# Substitutions in a nanobody against an N-acetyltransferase

The target is an N-acetyltransferase from a Trueperaceae bacterium.

Target sequence: MSRASSSSEPEVKHNPAQQRFEIVLEEGTAVLVYMKVGDTLIFHHTEVPEALEGKGLASLLAKTGLDFVRENHITAGALCPFVKGYVEKHPEYQDLIKLRH

Starting nanobody, numbered sequentially: QVQLVESGGGLVQAGGSLRLSCTASGRTSSIDLMAWFRQAPGKERDRVSAIFLKEGLTWYHDSVKGRFTISRDNAKNTVYLQMNSLKPEDTAVYYCAANELNYGGGYNDAKYWGQGTQVTVSS

Co-folded model of the target and the binder:
Amino acid sequence: MSRASSSSEPEVKHNPAQQRFEIVLEEGTAVLVYMKVGDTLIFHHTEVPEALEGKGLASLLAKTGLDFVRENHITAGALCPFVKGYVEKHPEYQDLIKLRH
Amino acid sequence: QVQLVESGGGLVQAGGSLRLSCTASGRTSSIDLMAWFRQAPGKERDRVSAIFLKEGLTWYHDSVKGRFTISRDNAKNTVYLQMNSLKPEDTAVYYCAANELNYGGGYNDAKYWGQGTQVTVSS
Repeated sequence: MSRASSSSEPEVKHNPAQQRFEIVLEEGTAVLVYMKVGDTLIFHHTEVPEALEGKGLASLLAKTGLDFVRENHITAGALCPFVKGYVEKHPEYQDLIKLRH
Repeated sequence: QVQLVESGGGLVQAGGSLRLSCTASGRTSSIDLMAWFRQAPGKERDRVSAIFLKEGLTWYHDSVKGRFTISRDNAKNTVYLQMNSLKPEDTAVYYCAANELNYGGGYNDAKYWGQGTQVTVSS
């Protein structure tokens, strides 16, 4: 039986002190930054370093951030362009969105 | 380039009030978020309040909720911080800061900063 491919997804860490979700790699750090307003996480910045582009990191950050919002029974604001587009493509998150820009 | 000018700092007794103002000038059309930070001696700078200029959404640090109010006058490119029920613990240099959407990597980060204005609350 052949061995499965050895690729792995990087770990997304939630850094509440910096109000962001982050993927920390040798080549740089990809982030999804929020501001908590009441019971809503307002996602206002997504950034992936050029060296890390094309690896699906922004999508992984958005998924993780929105799953966190669902798990914690709160809502989200999708102000940054990436999260806005992500929610458009993944309608299962649209019930979480309190703010659209 | 955007410039931020604060005013309204000073000395006040505990329980008193102050109103800070911050006026933005220059290429202000890209500014989406303005905030107030403060830094007490020996402490890291910390965010006090913020406002999303288009949406009018406001954020407050827990230590100031119910006492401080951020507001805006977009026609004057100005934000205000009304500080009521001041405590000696509020003594700090207060900085105005401004961001575009999609700027920064963290909580204490901002693209543009004012010079700071001293607020001193005596007991």

All structures and binding effects here come from computed models of the complex, not from measurements.

## 1. Positions 52 and 102

What follows from changing the binder's phenylalanine 52 to proline and asparagine 102 to aspartate?

Result: A predicted loss, with no reliable placement on the target. In the parent sequence, Phe52 in CDR2 rests against target Met35, Ile42, His44 and Leu79, while the backbone of Asn102 in CDR3 hydrogen-bonds to target His45. Proline probably cannot cover that largely hydrophobic patch, though either substitution could be responsible.

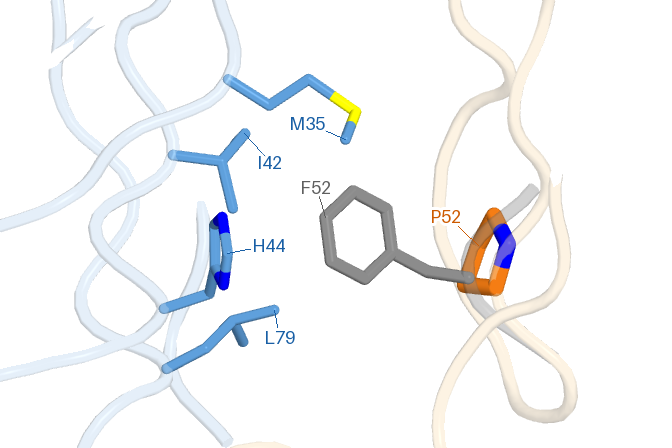
Phenylalanine 52 (gray) to proline (orange), overlaid on the parent pose, with target Met35, Ile42, His44 and Leu79 (blue). In every panel, a dashed line is a polar contact in that particular model; the text goes by what most predictions agree on, which may be fewer bonds.

## 2. Positions 57 and 103

What about leucine 57 to isoleucine with tyrosine 103 to asparagine?

Result: This mutant is predicted to bind more tightly and becomes the parent sequence. In CDR2, Leu57 only grazes target Ile42 and Leu99, whereas Ile57 settles against target Val37 and Leu99. Its branching may fit these nonpolar residues better, offsetting the loss of position 103's backbone hydrogen bond to target His45.

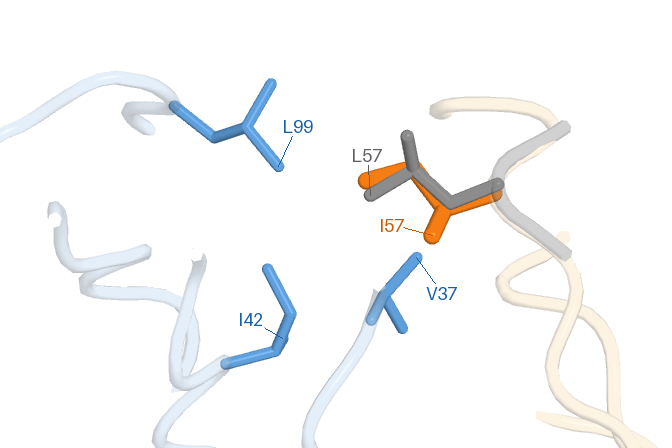
Leucine 57 to isoleucine, with target Val37, Ile42 and Leu99.

## 3. Positions 57 and 104

How does isoleucine 57 to leucine fare alongside glycine 104 to alanine?

Result: The modelled interaction gets weaker. Leu57 keeps target Leu99 but trades Val37 for Ile42. In CDR3, Ala104 loses glycine's backbone hydrogen bond to target His45, merely brushing that residue and Glu47.

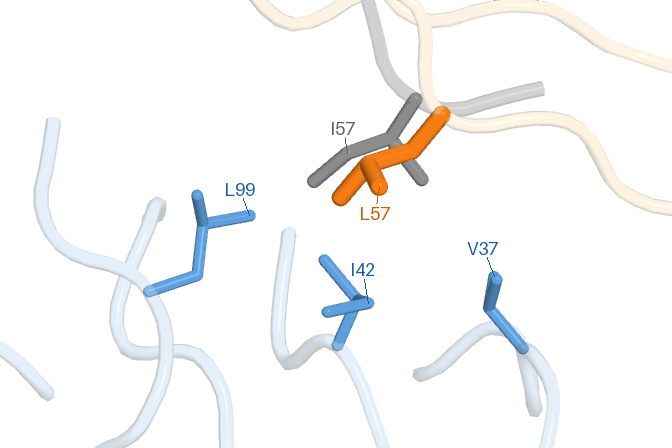
Isoleucine 57 to leucine, with target Val37, Ile42 and Leu99.

## 4. Positions 32 and 104

What comes of aspartate 32 to glutamine plus glycine 104 to aspartate?

Result: Binding is predicted to weaken. Neither residue at CDR1 position 32 holds a steady contact. Asp104 gives up the hydrogen bond to target His45 and lies near target Glu47, where like charges may repel.

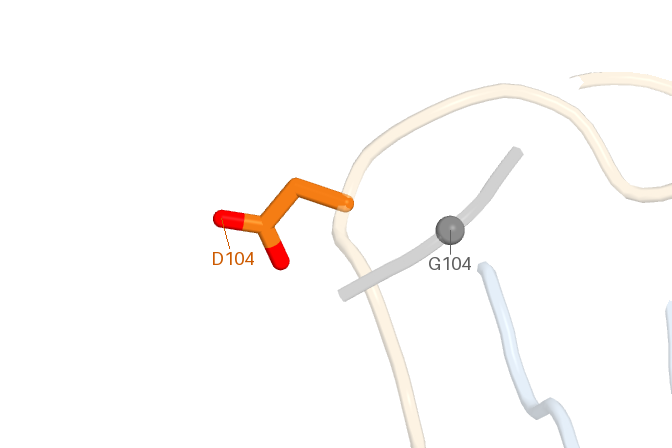
Glycine 104 to aspartate, with the parent overlaid on the new pose.

## 5. Positions 104 and 107

What if the substitutions are glycine 104 to leucine and tyrosine 107 to tryptophan?

Result: A large predicted loss, with no dependable pose. The parent's Gly104 bonds to target His45, and its Tyr107 lightly touches target Gln18 and Gln19. Larger side chains may crowd this stretch of CDR3.

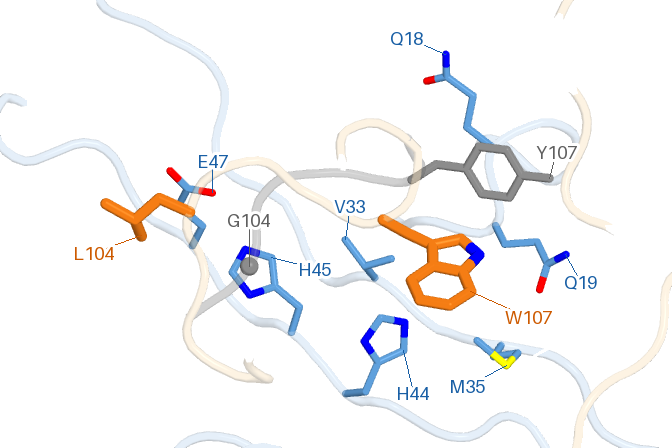
Glycine 104 to leucine and tyrosine 107 to tryptophan, with target residues including Gln18, Gln19 and His45.

## 6. Positions 52 and 101

How does phenylalanine 52 to proline do with leucine 101 to methionine?

Result: The mutant is predicted to bind far more weakly, and its placement is uncertain. Both original side chains lean on target Leu79. A second loss involving Pro52 suggests that the aromatic ring or the loop's shape matters.

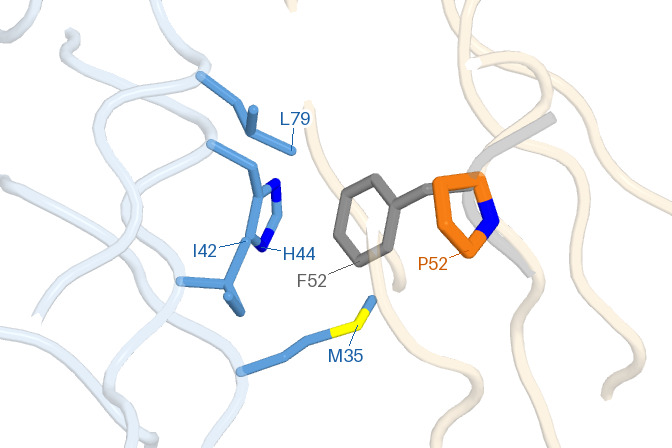
Phenylalanine 52 to proline on the parent pose, with target Met35, Ile42, His44 and Leu79.

## 7. Positions 50 and 105

What do alanine 50 to leucine and glycine 105 to leucine do?

Result: The modelled interaction gets much weaker, and no convincing pose emerges. Ala50 sits against target Met35, and Gly105 skims target His45 and Glu47. Leucine may be too large for either site.

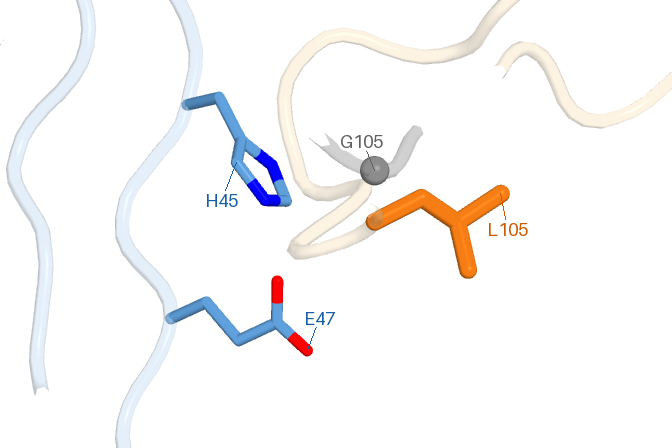
Glycine 105 to leucine on the parent pose, with target His45 and Glu47.

## 8. Positions 103 and 109

What about asparagine 103 to tyrosine with aspartate 109 to glutamine?

Result: Predicted binding is about level, so the parent sequence stays. Tyr103 regains the backbone hydrogen bond to target His45, which Asn103 only grazes, and position 109 makes no lasting contact either way. The restored bond brings no evident net benefit.

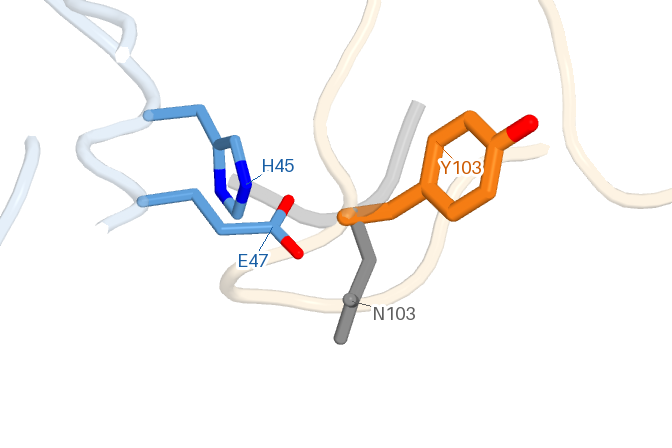
Asparagine 103 to tyrosine on the new pose, with target His45 and Glu47.

## 9. Positions 32 and 103

And if aspartate 32 to tyrosine accompanies asparagine 103 to tyrosine?

Result: A predicted gain, and both substitutions carry forward. Unlike Asp32, Tyr32 reaches target His44, packing against it and forming a hydrogen bond, as suits a ring bearing a hydroxyl. Tyr103 only brushes target His45 and Glu47, and binder Asn102 loses its packing against target Pro81. The contacts point toward Tyr32, although it is not tested alone.

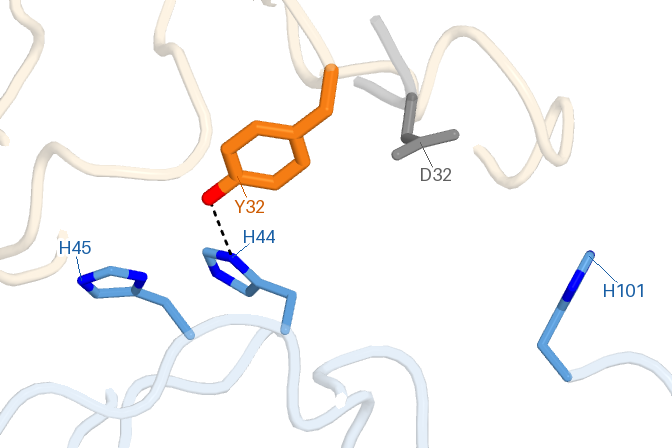
Aspartate 32 to tyrosine, with target His44, His45 and His101.

## 10. Positions 56 and 107

What follows from glycine 56 to tryptophan and tyrosine 107 to asparagine?

Result: Predicted binding falls sharply, leaving no trustworthy pose. The parent's Tyr107 lies against target Gln18 and Gln19, with a hydrogen bond between its backbone and Gln18's. Asparagine offers less packing surface. Gly56 has no steady contact but may help CDR2 turn.

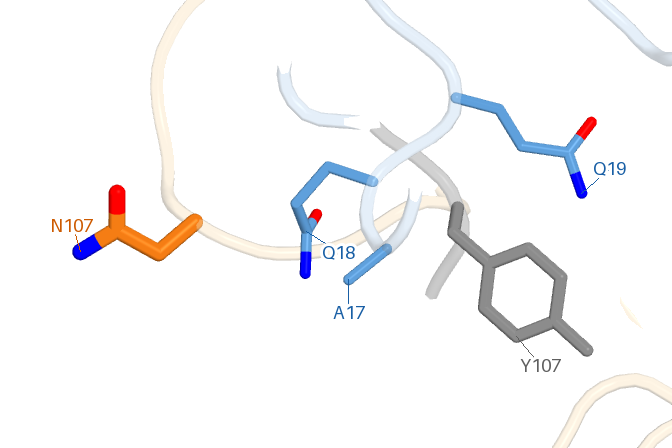
Tyrosine 107 to asparagine on the parent pose, with target Ala17, Gln18 and Gln19.

## 11. Positions 55 and 57

How do glutamate 55 to tyrosine and isoleucine 57 to valine fare?

Result: A large predicted loss, without a reliable placement. Glu55 packs against target Leu79, and Ile57 against target Val37. Tyrosine might crowd the first site, while the shorter valine might underfill the second.

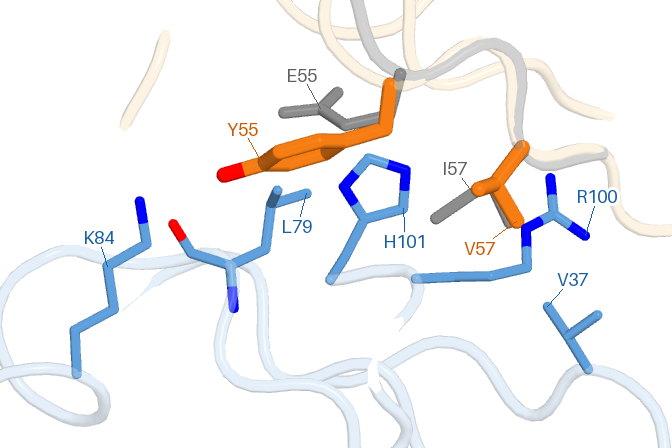
Glutamate 55 to tyrosine and isoleucine 57 to valine on the parent pose, with target residues including Val37 and Leu79.

## 12. Positions 103 and 107

What comes of tyrosine 103 to asparagine plus tyrosine 107 to leucine?

Result: The mutant is predicted to bind more weakly. Position 103 remains a glancing contact. Leu107 leaves target Gln18 and Gln19 for Val31 and Glu47, bonding to the latter through its backbone. These new contacts apparently do not make up for the old.

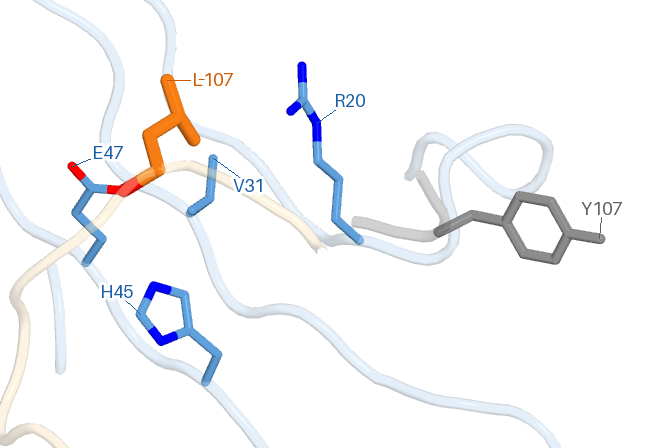
Tyrosine 107 to leucine on the new pose, with target Arg20, Val31, His45 and Glu47.

## 13. Positions 55 and 106

What about glutamate 55 to threonine with glycine 106 to tryptophan?

Result: The modelled interaction gets far weaker, and the pose is unresolved. Threonine may fall short of target Leu79, which Glu55 reaches. Tryptophan may fit poorly where Gly106 skims target Gln18, Arg20 and Val33.

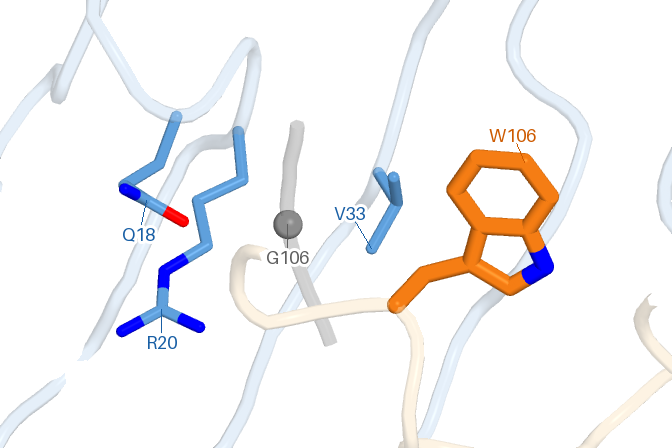
Glycine 106 to tryptophan on the parent pose, with target Gln18, Arg20 and Val33.

## 14. Positions 56 and 105

What do glycine 56 to proline and glycine 105 to leucine do?

Result: They bring a large predicted loss. Position 56 still has no steady contact. Where Gly105 only grazes the surface, Leu105 packs against target Glu47 and makes a backbone hydrogen bond to target Arg20. However, binder framework Arg47 loses its packing against target Met35, so stiffer loops may be shifting the fit.

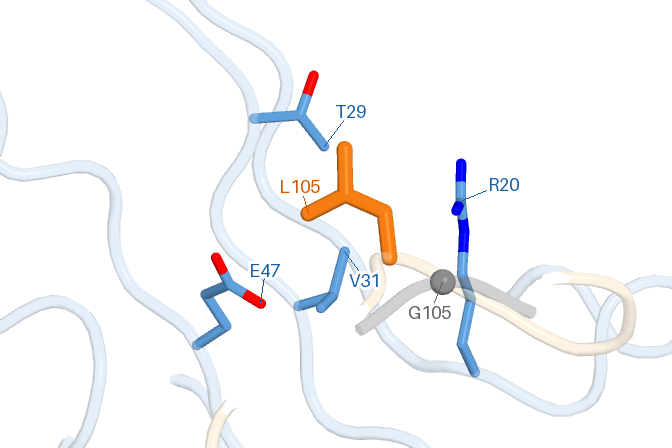
Glycine 105 to leucine, with target Arg20, Thr29, Val31 and Glu47.

## 15. Positions 101 and 106

How do leucine 101 to isoleucine and glycine 106 to tyrosine fare?

Result: The modelled interaction gets stronger, and both join the parent sequence. Ile101 loses leucine's backbone hydrogen bond to target His45 and just brushes target Pro81, while Tyr106 only grazes target Arg20. These contacts do not explain the gain. Binder Gly105 does acquire a backbone hydrogen bond to Arg20, perhaps because CDR3 settles differently.

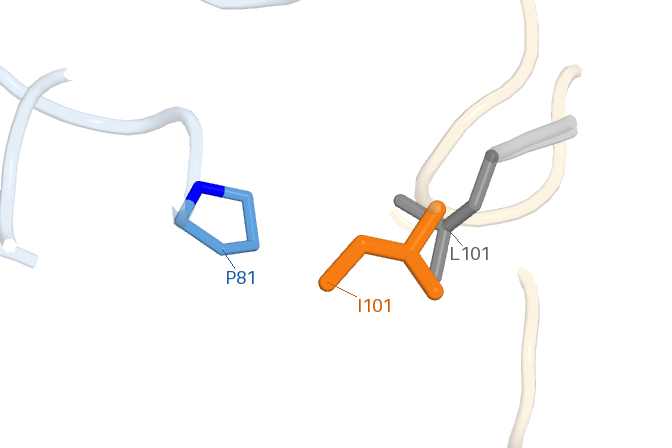
Leucine 101 to isoleucine, with target Pro81.

## 16. Positions 100 and 107

What follows from glutamate 100 to glutamine and tyrosine 107 to proline?

Result: A predicted loss. Position 100 has no lasting contact in either form. Pro107 rests on target Val33 instead of Gln18 and Gln19, and binder Gly105 loses its bond to target Arg20, possibly because proline reshapes the loop.

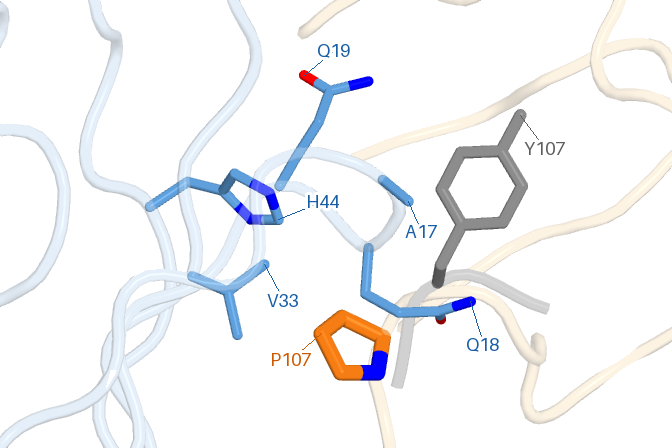
Tyrosine 107 to proline, with target residues including Gln18, Gln19 and Val33.

## 17. Positions 100 and 104

What about glutamate 100 to glutamine with glycine 104 to proline?

Result: This mutant is predicted to bind much more weakly. Gln100 again makes no steady contact. Pro104 packs against target Glu47, where glycine brushes target Val33 and His45, but the bond from binder Gly105 to target Arg20 disappears. The loop may need glycine's backbone freedom here.

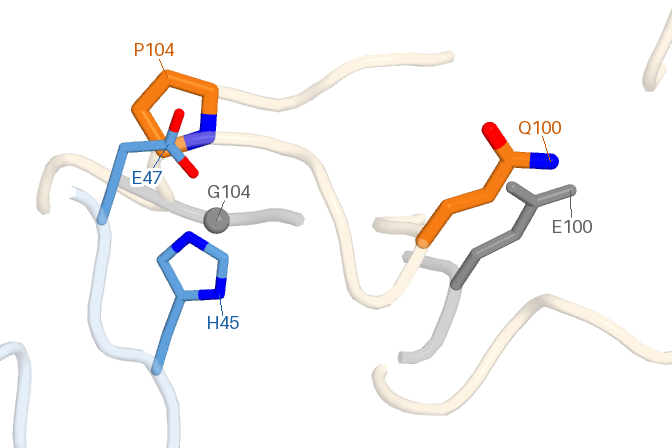
Glycine 104 to proline and glutamate 100 to glutamine, with target His45 and Glu47.

## What does this target want from a binder?

Mutant 15 is the best design, predicted to bind far more tightly than the starting nanobody, with moderate confidence in its modelled interface. It carries Tyr32, Ile57, Ile101 and Tyr106, with position 103 back at its original tyrosine.

Final sequence: QVQLVESGGGLVQAGGSLRLSCTASGRTSSIYLMAWFRQAPGKERDRVSAIFLKEGITWYHDSVKGRFTISRDNAKNTVYLQMNSLKPEDTAVYYCAANEINYGGYYNDAKYWGQGTQVTVSS

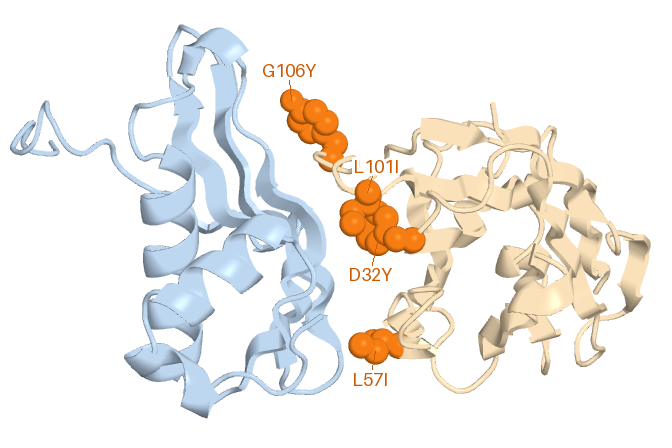
The final complex, with the target pale blue, the binder pale orange and the substituted side chains as orange spheres.

The predictions favor hydrophobic cover over target Met35, Val37, Ile42, Leu79 and Leu99. The binder supplies aromatic Phe52 and Trp59, aliphatic Leu33 and Ile57, and small Ala50, supported by the long side chains of Arg47 and Glu55. Around this patch, they favor Tyr32 against target His44, Tyr107 against target Gln18 and Gln19, and a Gly105 backbone that can reach target Arg20.

They disfavor proline at binder position 52 and replacement of Glu55, Tyr107 or the glycines at 56, 104 and 105. Every such mutant is a predicted loss, although paired substitutions leave individual blame uncertain. Not every glycine needs keeping, since position 106 accommodates tyrosine.